Tuning a minibinder against a Bdellovibrio aldehyde-activating protein

The starting design is a 79-residue helical minibinder that rests its third and fourth helices against the aldehyde-activating protein of Bdellovibrio bacteriovorus, largely along the end of the target chain. Every structure and binding outcome here is computed, not measured.

Target sequence, possibly a single domain: MKILKGSCHCKNIEVEVGIETDPANLQPRSCDCDFCVKHHAAYVSDPRGFLKIQYKSESLLGLYKQGTGTADFIFCQNCGILVGVIYKTPATIYGAVHSHILEANFQEEVTVSPKKLDKQAKTQRWEEVWFPDVMLGP

Starting binder: GLEAVLKSGDYEKMLEYYKELVERMREIAKRYPEYEKIYARAKRRYEFYYELVGRESKESKEQLIAQIKALDALVKELE

Predicted structure:
Amino acid sequence: MKILKGSCHCKNIEVEVGIETDPANLQPRSCDCDFCVKHHAAYVSDPRGFLKIQYKSESLLGLYKQGTGTADFIFCQNCGILVGVIYKTPATIYGAVHSHILEANFQEEVTVSPKKLDKQAKTQRWEEVWFPDVMLGP
Amino acid sequence: GLEAVLKSGDYEKMLEYYKELVERMREIAKRYPEYEKIYARAKRRYEFYYELVGRESKESKEQLIAQIKALDALVKELE
């Protein structure tokens, strides 16, 4: 398992990811929805890995819902950087991380259109594709 | 038992219960190698929640409760 690290710009939110796939073989997913386009956002995840998100205080953790309101986008309340996205279930938290905040080189991004999926199809895809092991805390 | 530990709201008691589940899961993974990844994930989560002792949040306590329930059910099924 390879460990990648990253943070928002002010470093008040830090991330660590464990991935089984070599970063050089990962294609970040550039989402074409209006929100993600405005952020120039692309995401990486590994269903065999983990995502740890740590923040210096509760007030620094920004959460934003859009569309169906099923997932939360995570951003830094101080510097505004989008960090990732999570989907909470009773059993676990699934997530993906904004590839541009990670200290790693990836393959060319691929455009994806999750907005074309209904809620059930979105959540099923997240459970199959995203990190299934998300740890979120101070 | 499980319900008493969860109703206590005591982070350290819940963490101790979870630690014992992780140790039981380690023994299961020795017998059934297909569970090694589940053991590794549980151990990683335990270490994360252990680091938060004394500064745990409502969110981290809720995560620990969810993990205890999931691992307890699995361990009891496989033993």

On the binder's helix 3, Arg41, Arg44 and Arg45 gather around target Asp133, while Phe48 lies across target Met135 and Leu136. A loop passes the target's Pro138, and helix 4 reaches its Lys88, Ala91 and Ile93. Each round mutates the best design so far and is compared with it. Mutated residues always belong to the binder, and the partners they touch to the target.

1. Q: What do R45A, F48N and L52D do to helix 3? Arg45 bonds to target Thr92 and Asp133, Phe48 covers Lys52, Gln54, Met135 and Leu136, and Leu52 meets Pro138. A: Predicted affinity decreases sharply, and no reliable pose emerges. Losing a salt bridge and two hydrophobic side chains together probably removes too much.

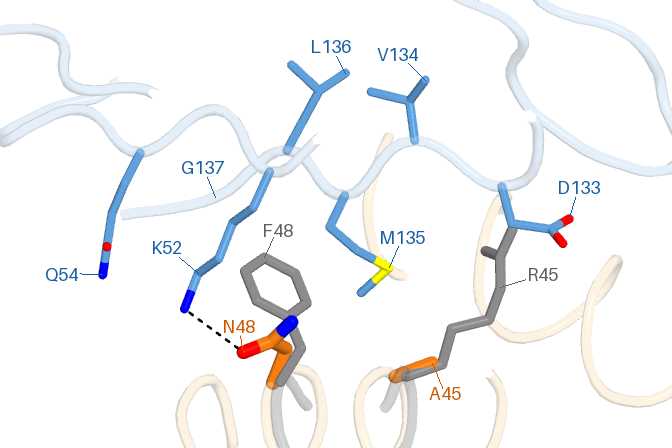
F48N and R45A near target Asp133, Met135 and Leu136, with old side chains gray, new ones orange and target residues blue. Here and below, any dashes link polar atoms that lie close in one sampled model; some don't hold up in repeat predictions, and the text doesn't count them.

2. Q: How about R44K with Q67R? Arg44 lies against target Phe50 and Met135 and salt-bridges Asp133; Gln67, on helix 4, hydrogen-bonds to the Ala91 backbone. A: There is a large decrease in predicted affinity, and the binder's placement becomes uncertain. Lysine keeps the charge but may miss arginine's reach, though Q67R could equally be responsible.

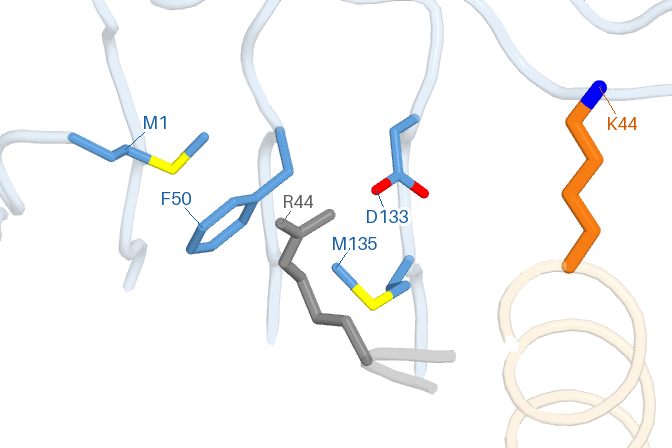
R44K, overlaid on the earlier pose, with target Phe50, Asp133 and Met135.

3. Q: What follows from L52M and R55E? Leu52 touches target Pro138, and the loop's Arg55 hydrogen-bonds to that proline's backbone. A: Predicted affinity decreases. Met52 reaches both Gly137 and Pro138, but Glu55 only grazes the proline. Glutamate cannot donate the lost hydrogen bond, which may outweigh the added packing.

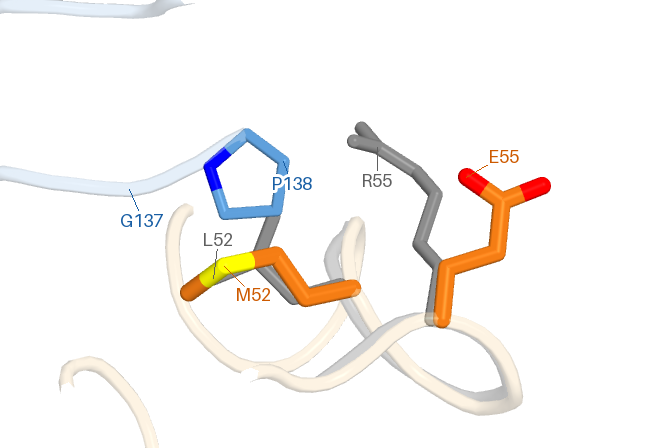
L52M and R55E beside target Gly137 and Pro138.

4. Q: Where do R44L and R45S lead? Both arginines pair with target Asp133 and touch Met135. A: To a steep decrease in predicted affinity. The replacements still touch Met135, but both salt bridges vanish and the binder shifts, breaking the hydrogen bonds from its Gln63 and Gln67. Binder Arg41 picks up Asp133, apparently without compensating.

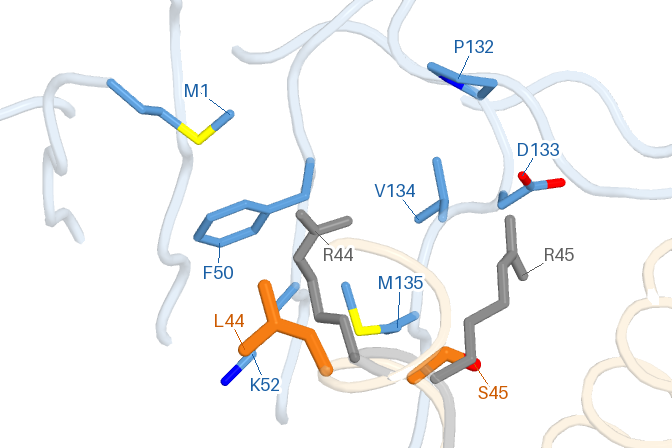
R44L and R45S with target Phe50, Asp133 and Met135.

5. Q: What if R44L comes with F48Y and A66V? Arg44 and Phe48 share target Met135, while Ala66 on helix 4 brushes Pro90 and Ala91. A: Predicted affinity decreases heavily, leaving no trustworthy pose. Leucine's inability to pair with Asp133 is one plausible cause among three changes.

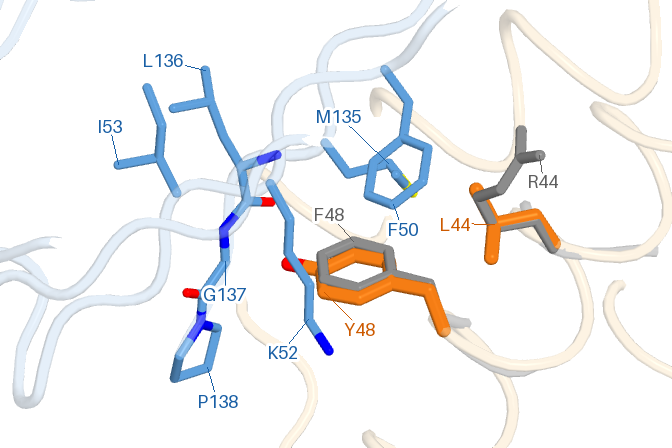
F48Y and R44L near target Phe50, Lys52 and Met135.

6. Q: How does the binder take L52Q and S57D? Leu52 rests on target Pro138, and the loop's Ser57 only skims Tyr55, Glu58 and Pro138. A: Predicted affinity increases, and both mutations are carried forward. Gln52 keeps the proline contact, while Asp57 hydrogen-bonds to Tyr55 and nestles against it and Pro138. That anchor may outweigh repulsion from nearby target Glu58.

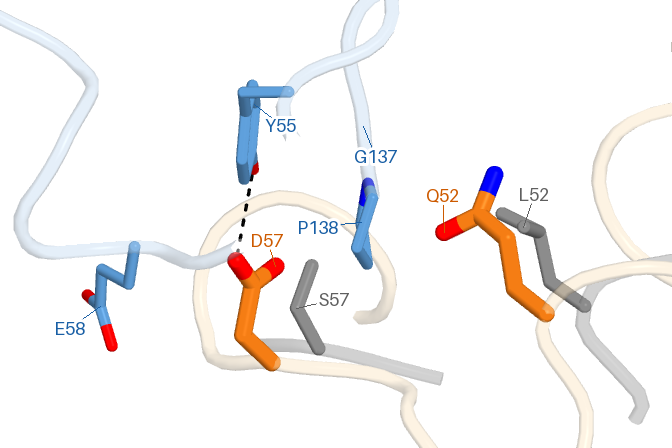
S57D and L52Q with target Tyr55, Glu58 and Pro138.

7. Q: What comes of G9K, E47Y and R55P? Gly9 in a loop and Glu47 on helix 3 have no steady partners; Arg55 bonds to target Pro138. A: A large decrease in predicted affinity. None of the new residues holds the target. Proline gives up the hydrogen bond and may also distort the loop.

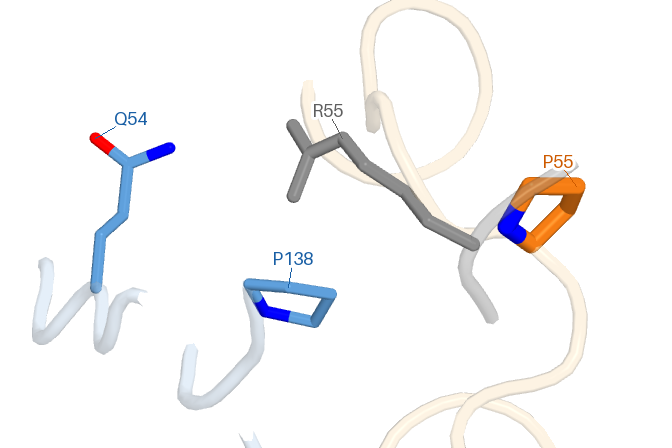
R55P near target Gln54 and Pro138.

8. Q: And R41L with R44Q? Arg41 now lightly touches target Pro47, Pro132 and Asp133, while Arg44 salt-bridges Asp133. A: Predicted affinity decreases greatly, with no dependable pose. Removing two positive charges beside the aspartate is a likely reason.

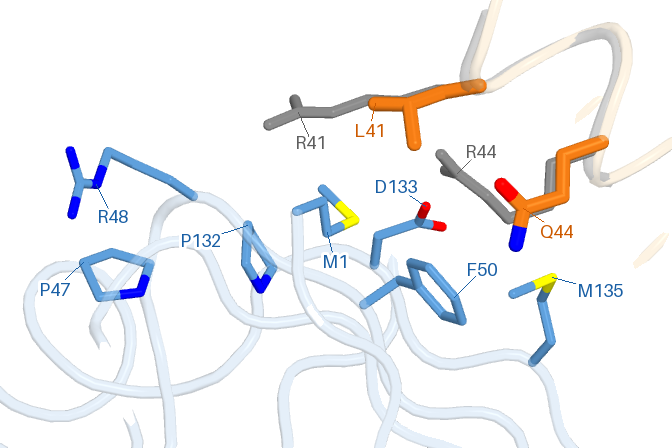
R44Q and R41L, overlaid on the earlier pose, near target Pro47, Phe50 and Asp133.

9. Q: What do E51M, E56D and D57M change around the loop? Glu51 brushes target Gln54, Glu56 has no steady partner, and Asp57 bonds to Tyr55. A: Predicted affinity decreases sharply. Neither methionine finds a lasting contact, and Asp56 sits near the like charge of target Glu58. The binder probably pays for repulsion while losing its Tyr55 anchor.

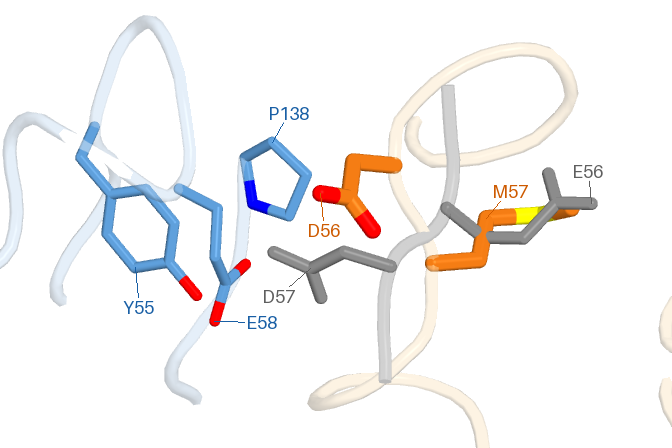
D57M and E56D with target Tyr55, Glu58 and Pro138.

10. Q: How do E56K, L64A and A66R fare? Glu56 and helix 4's Leu64 make no steady target contact, and Ala66 grazes target Pro90. A: Predicted affinity shows a large decrease. Arg66 gains a hydrogen bond to the Thr89 backbone, but binder Arg55 and Gln67 lose theirs. Its bulk may displace helix 4, or trimming Leu64 may loosen the binder's fold.

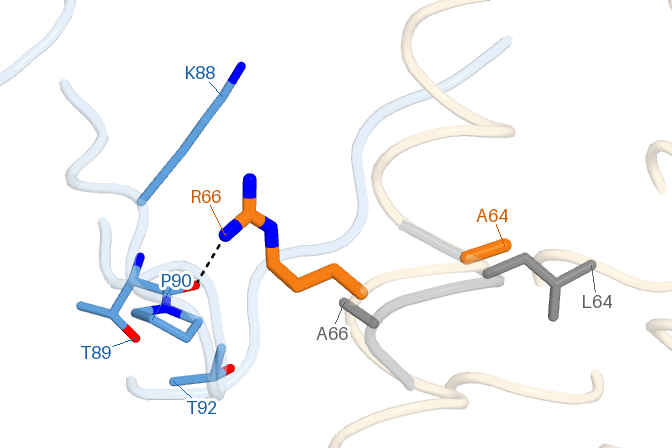
A66R and L64A near target Thr89 and Pro90.

11. Q: What about K37R, R55K and E59H? Lys37 on helix 3 has no steady partner, Arg55 bonds to target Pro138, and Glu59 on helix 4 pairs with Lys88 and touches Leu136. A: Predicted affinity increases, making this the best design so far. Arg37 salt-bridges target Glu20, despite lying against Arg48. Lys55 leans on Pro138, and His59 moves to Glu58 and Leu61. Binder Arg41, Arg45 and Gln52 also gain bonds to the target backbone. Together these plausibly repay the lost Lys88 bridge and Arg55 bond.

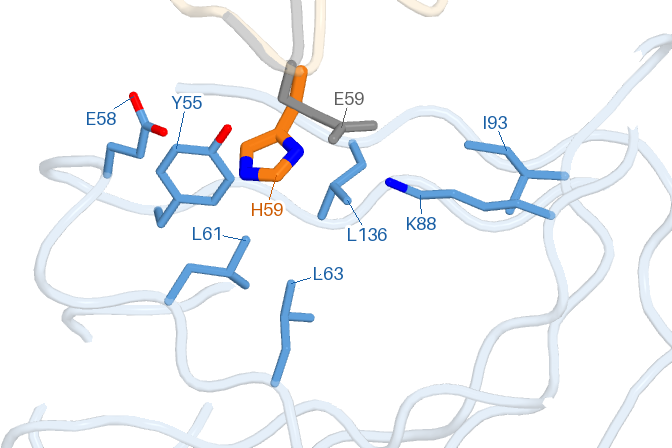
E59H among target Glu58, Leu61, Lys88 and Leu136.

12. Q: What is the effect of R37E and H59M? Arg37 pairs with target Glu20, and His59 touches Glu58 and Leu61. A: A decrease in predicted affinity. Glu37 only skims Pro47 and Arg48, Met59 keeps just Leu61, and binder Lys58 loses its salt bridge to target Glu58. Weaker ties to both target glutamates may explain it.

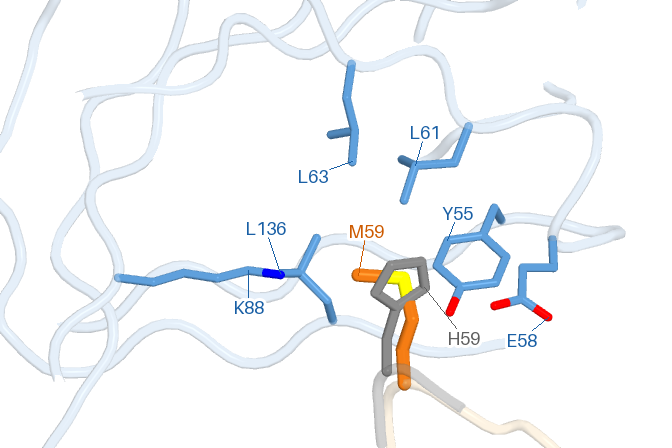
H59M near target Glu58 and Leu61.

13. Q: How do Q52Y and Q63K play out? Gln52 hydrogen-bonds to the backbone of target Pro138; Gln63, on helix 4, bonds to that of Leu136 and touches Ile93. A: Predicted affinity decreases steeply, and the pose cannot be trusted. Lysine may put a charge into hydrophobic surroundings, and tyrosine may crowd the proline.

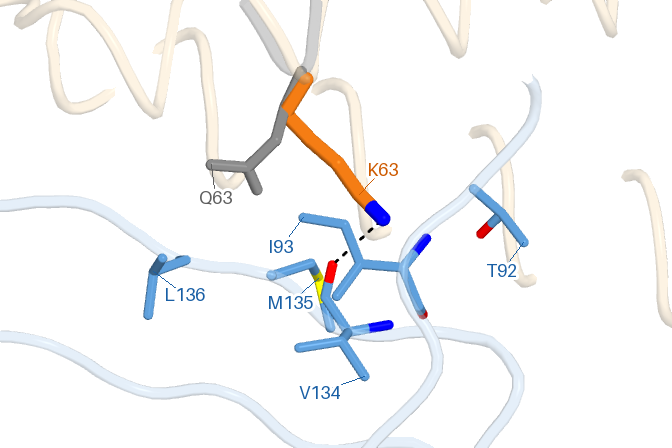
Q63K beside target Ile93 and Leu136.

14. Q: What happens with D57E and Q63W? Asp57 holds target Tyr55, and Gln63 sits against Ile93 and Leu136. A: The decrease in predicted affinity is large. Glu57 leaves Tyr55 for the backbone of target Glu58, still near its negative charge. Trp63 touches Leu136 but loses Ile93 and the hydrogen bond. Both replacements may simply be too big.

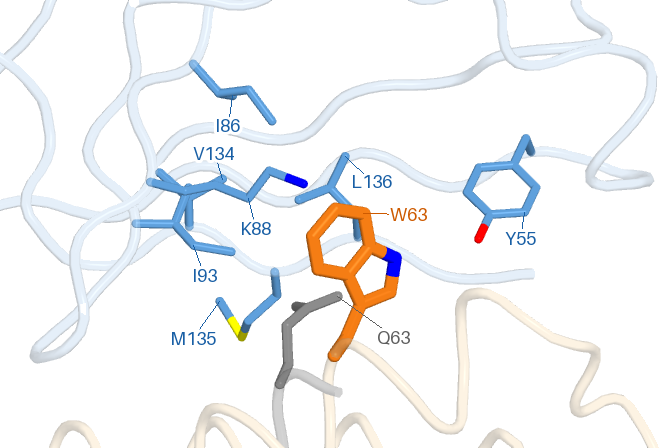
Q63W with target Ile93 and Leu136.

15. Q: What do F48Y, Q52M and K58Q bring? Phe48 spans target Lys52, Gln54 and Met135 through Gly137, Gln52 bonds to Pro138, and Lys58 on helix 4 pairs with target Glu58. A: Predicted affinity decreases greatly. Tyr48 bonds to the Gly137 backbone but leaves Gln54 and Leu136, Met52 only packs, and Gln58 lets go. One new hydrogen bond seems poor compensation.

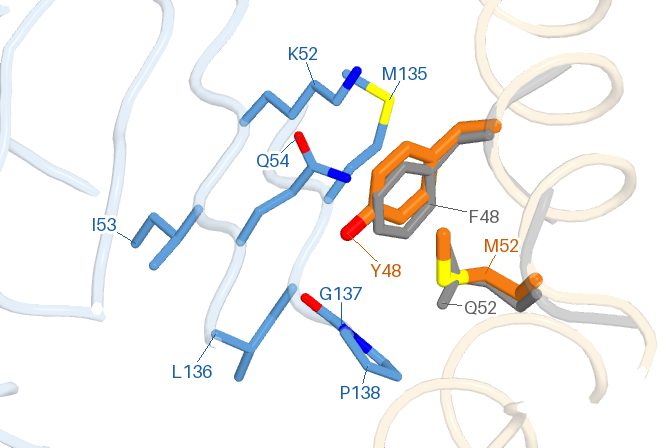
F48Y and Q52M near target Lys52, Met135, Gly137 and Pro138.

16. Q: How does the design respond to R37D and R44M? These arginines salt-bridge target Glu20 and Asp133, respectively. A: Predicted affinity decreases. Asp37 has no steady partner, and Met44 keeps Phe50 and Met135 without the bridge. Binder Arg41 steps in at Asp133, but Arg45 loses its bonds to Thr92 and Pro132. Packing alone apparently cannot replace charge pairing here.

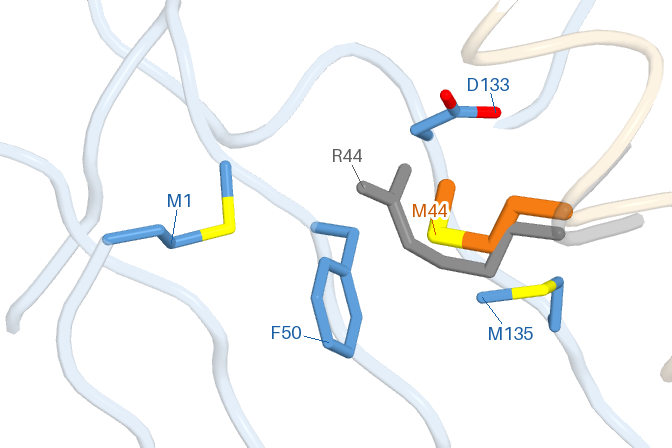
R44M with target Phe50, Asp133 and Met135.

17. Q: What do E51Q and A70V do? Glu51 on helix 3 grazes target Gln54, and Ala70 on helix 4 grazes Ala91. A: Predicted affinity increases, and both are kept. Val70 settles against Ala91, probably filling a small hydrophobic gap. Gln51 has no steady partner, so contacts do not reveal its share.

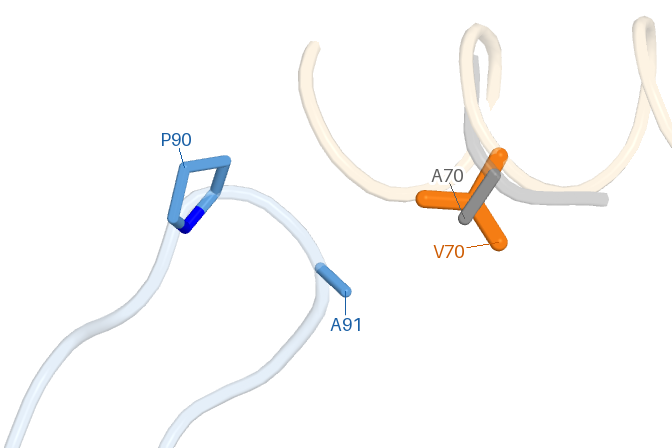
A70V beside target Pro90 and Ala91.

The round 17 design is the best overall, with a confidently modelled interface and far higher predicted affinity than the start. It carries K37R, E51Q, L52Q, R55K, S57D, E59H and A70V.

Final binder: GLEAVLKSGDYEKMLEYYKELVERMREIAKRYPEYERIYARAKRRYEFYYQQVGKEDKHSKEQLIAQIKVLDALVKELE

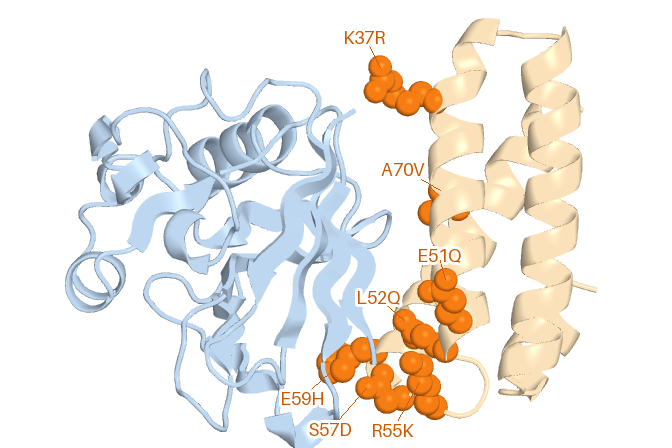
The final complex, target pale blue and binder pale orange, with side chains that differ from the start as orange spheres.

So what does this target want? Mutations always came in groups, so individual preferences are inferences. The predictions favor arginines at binder positions 44 and 45 to pair with target Asp133, with Arg41 alongside, and phenylalanine at 48 across the strand containing Met135 and Leu136. Around the binder's loop, they favor Gln52 and a positive residue at 55 against target Pro138, and a short aspartate at 57 to bond with Tyr55.

On helix 4, the favored arrangement has binder Lys58 and His59 by target Glu58, glutamines at 63 and 67 bonding to the target backbone, and valine at 70 against Ala91. Arginine is also favored at 37, although its Glu20 bridge does not persist in the final model.

The predictions argue against replacing Arg44 or Arg45, changing Phe48 even to tyrosine, placing acids at 37 or 55, and enlarging 63 or 66. A new contact seems worthwhile chiefly when the hold on the target's Asp133 to Pro138 stretch survives.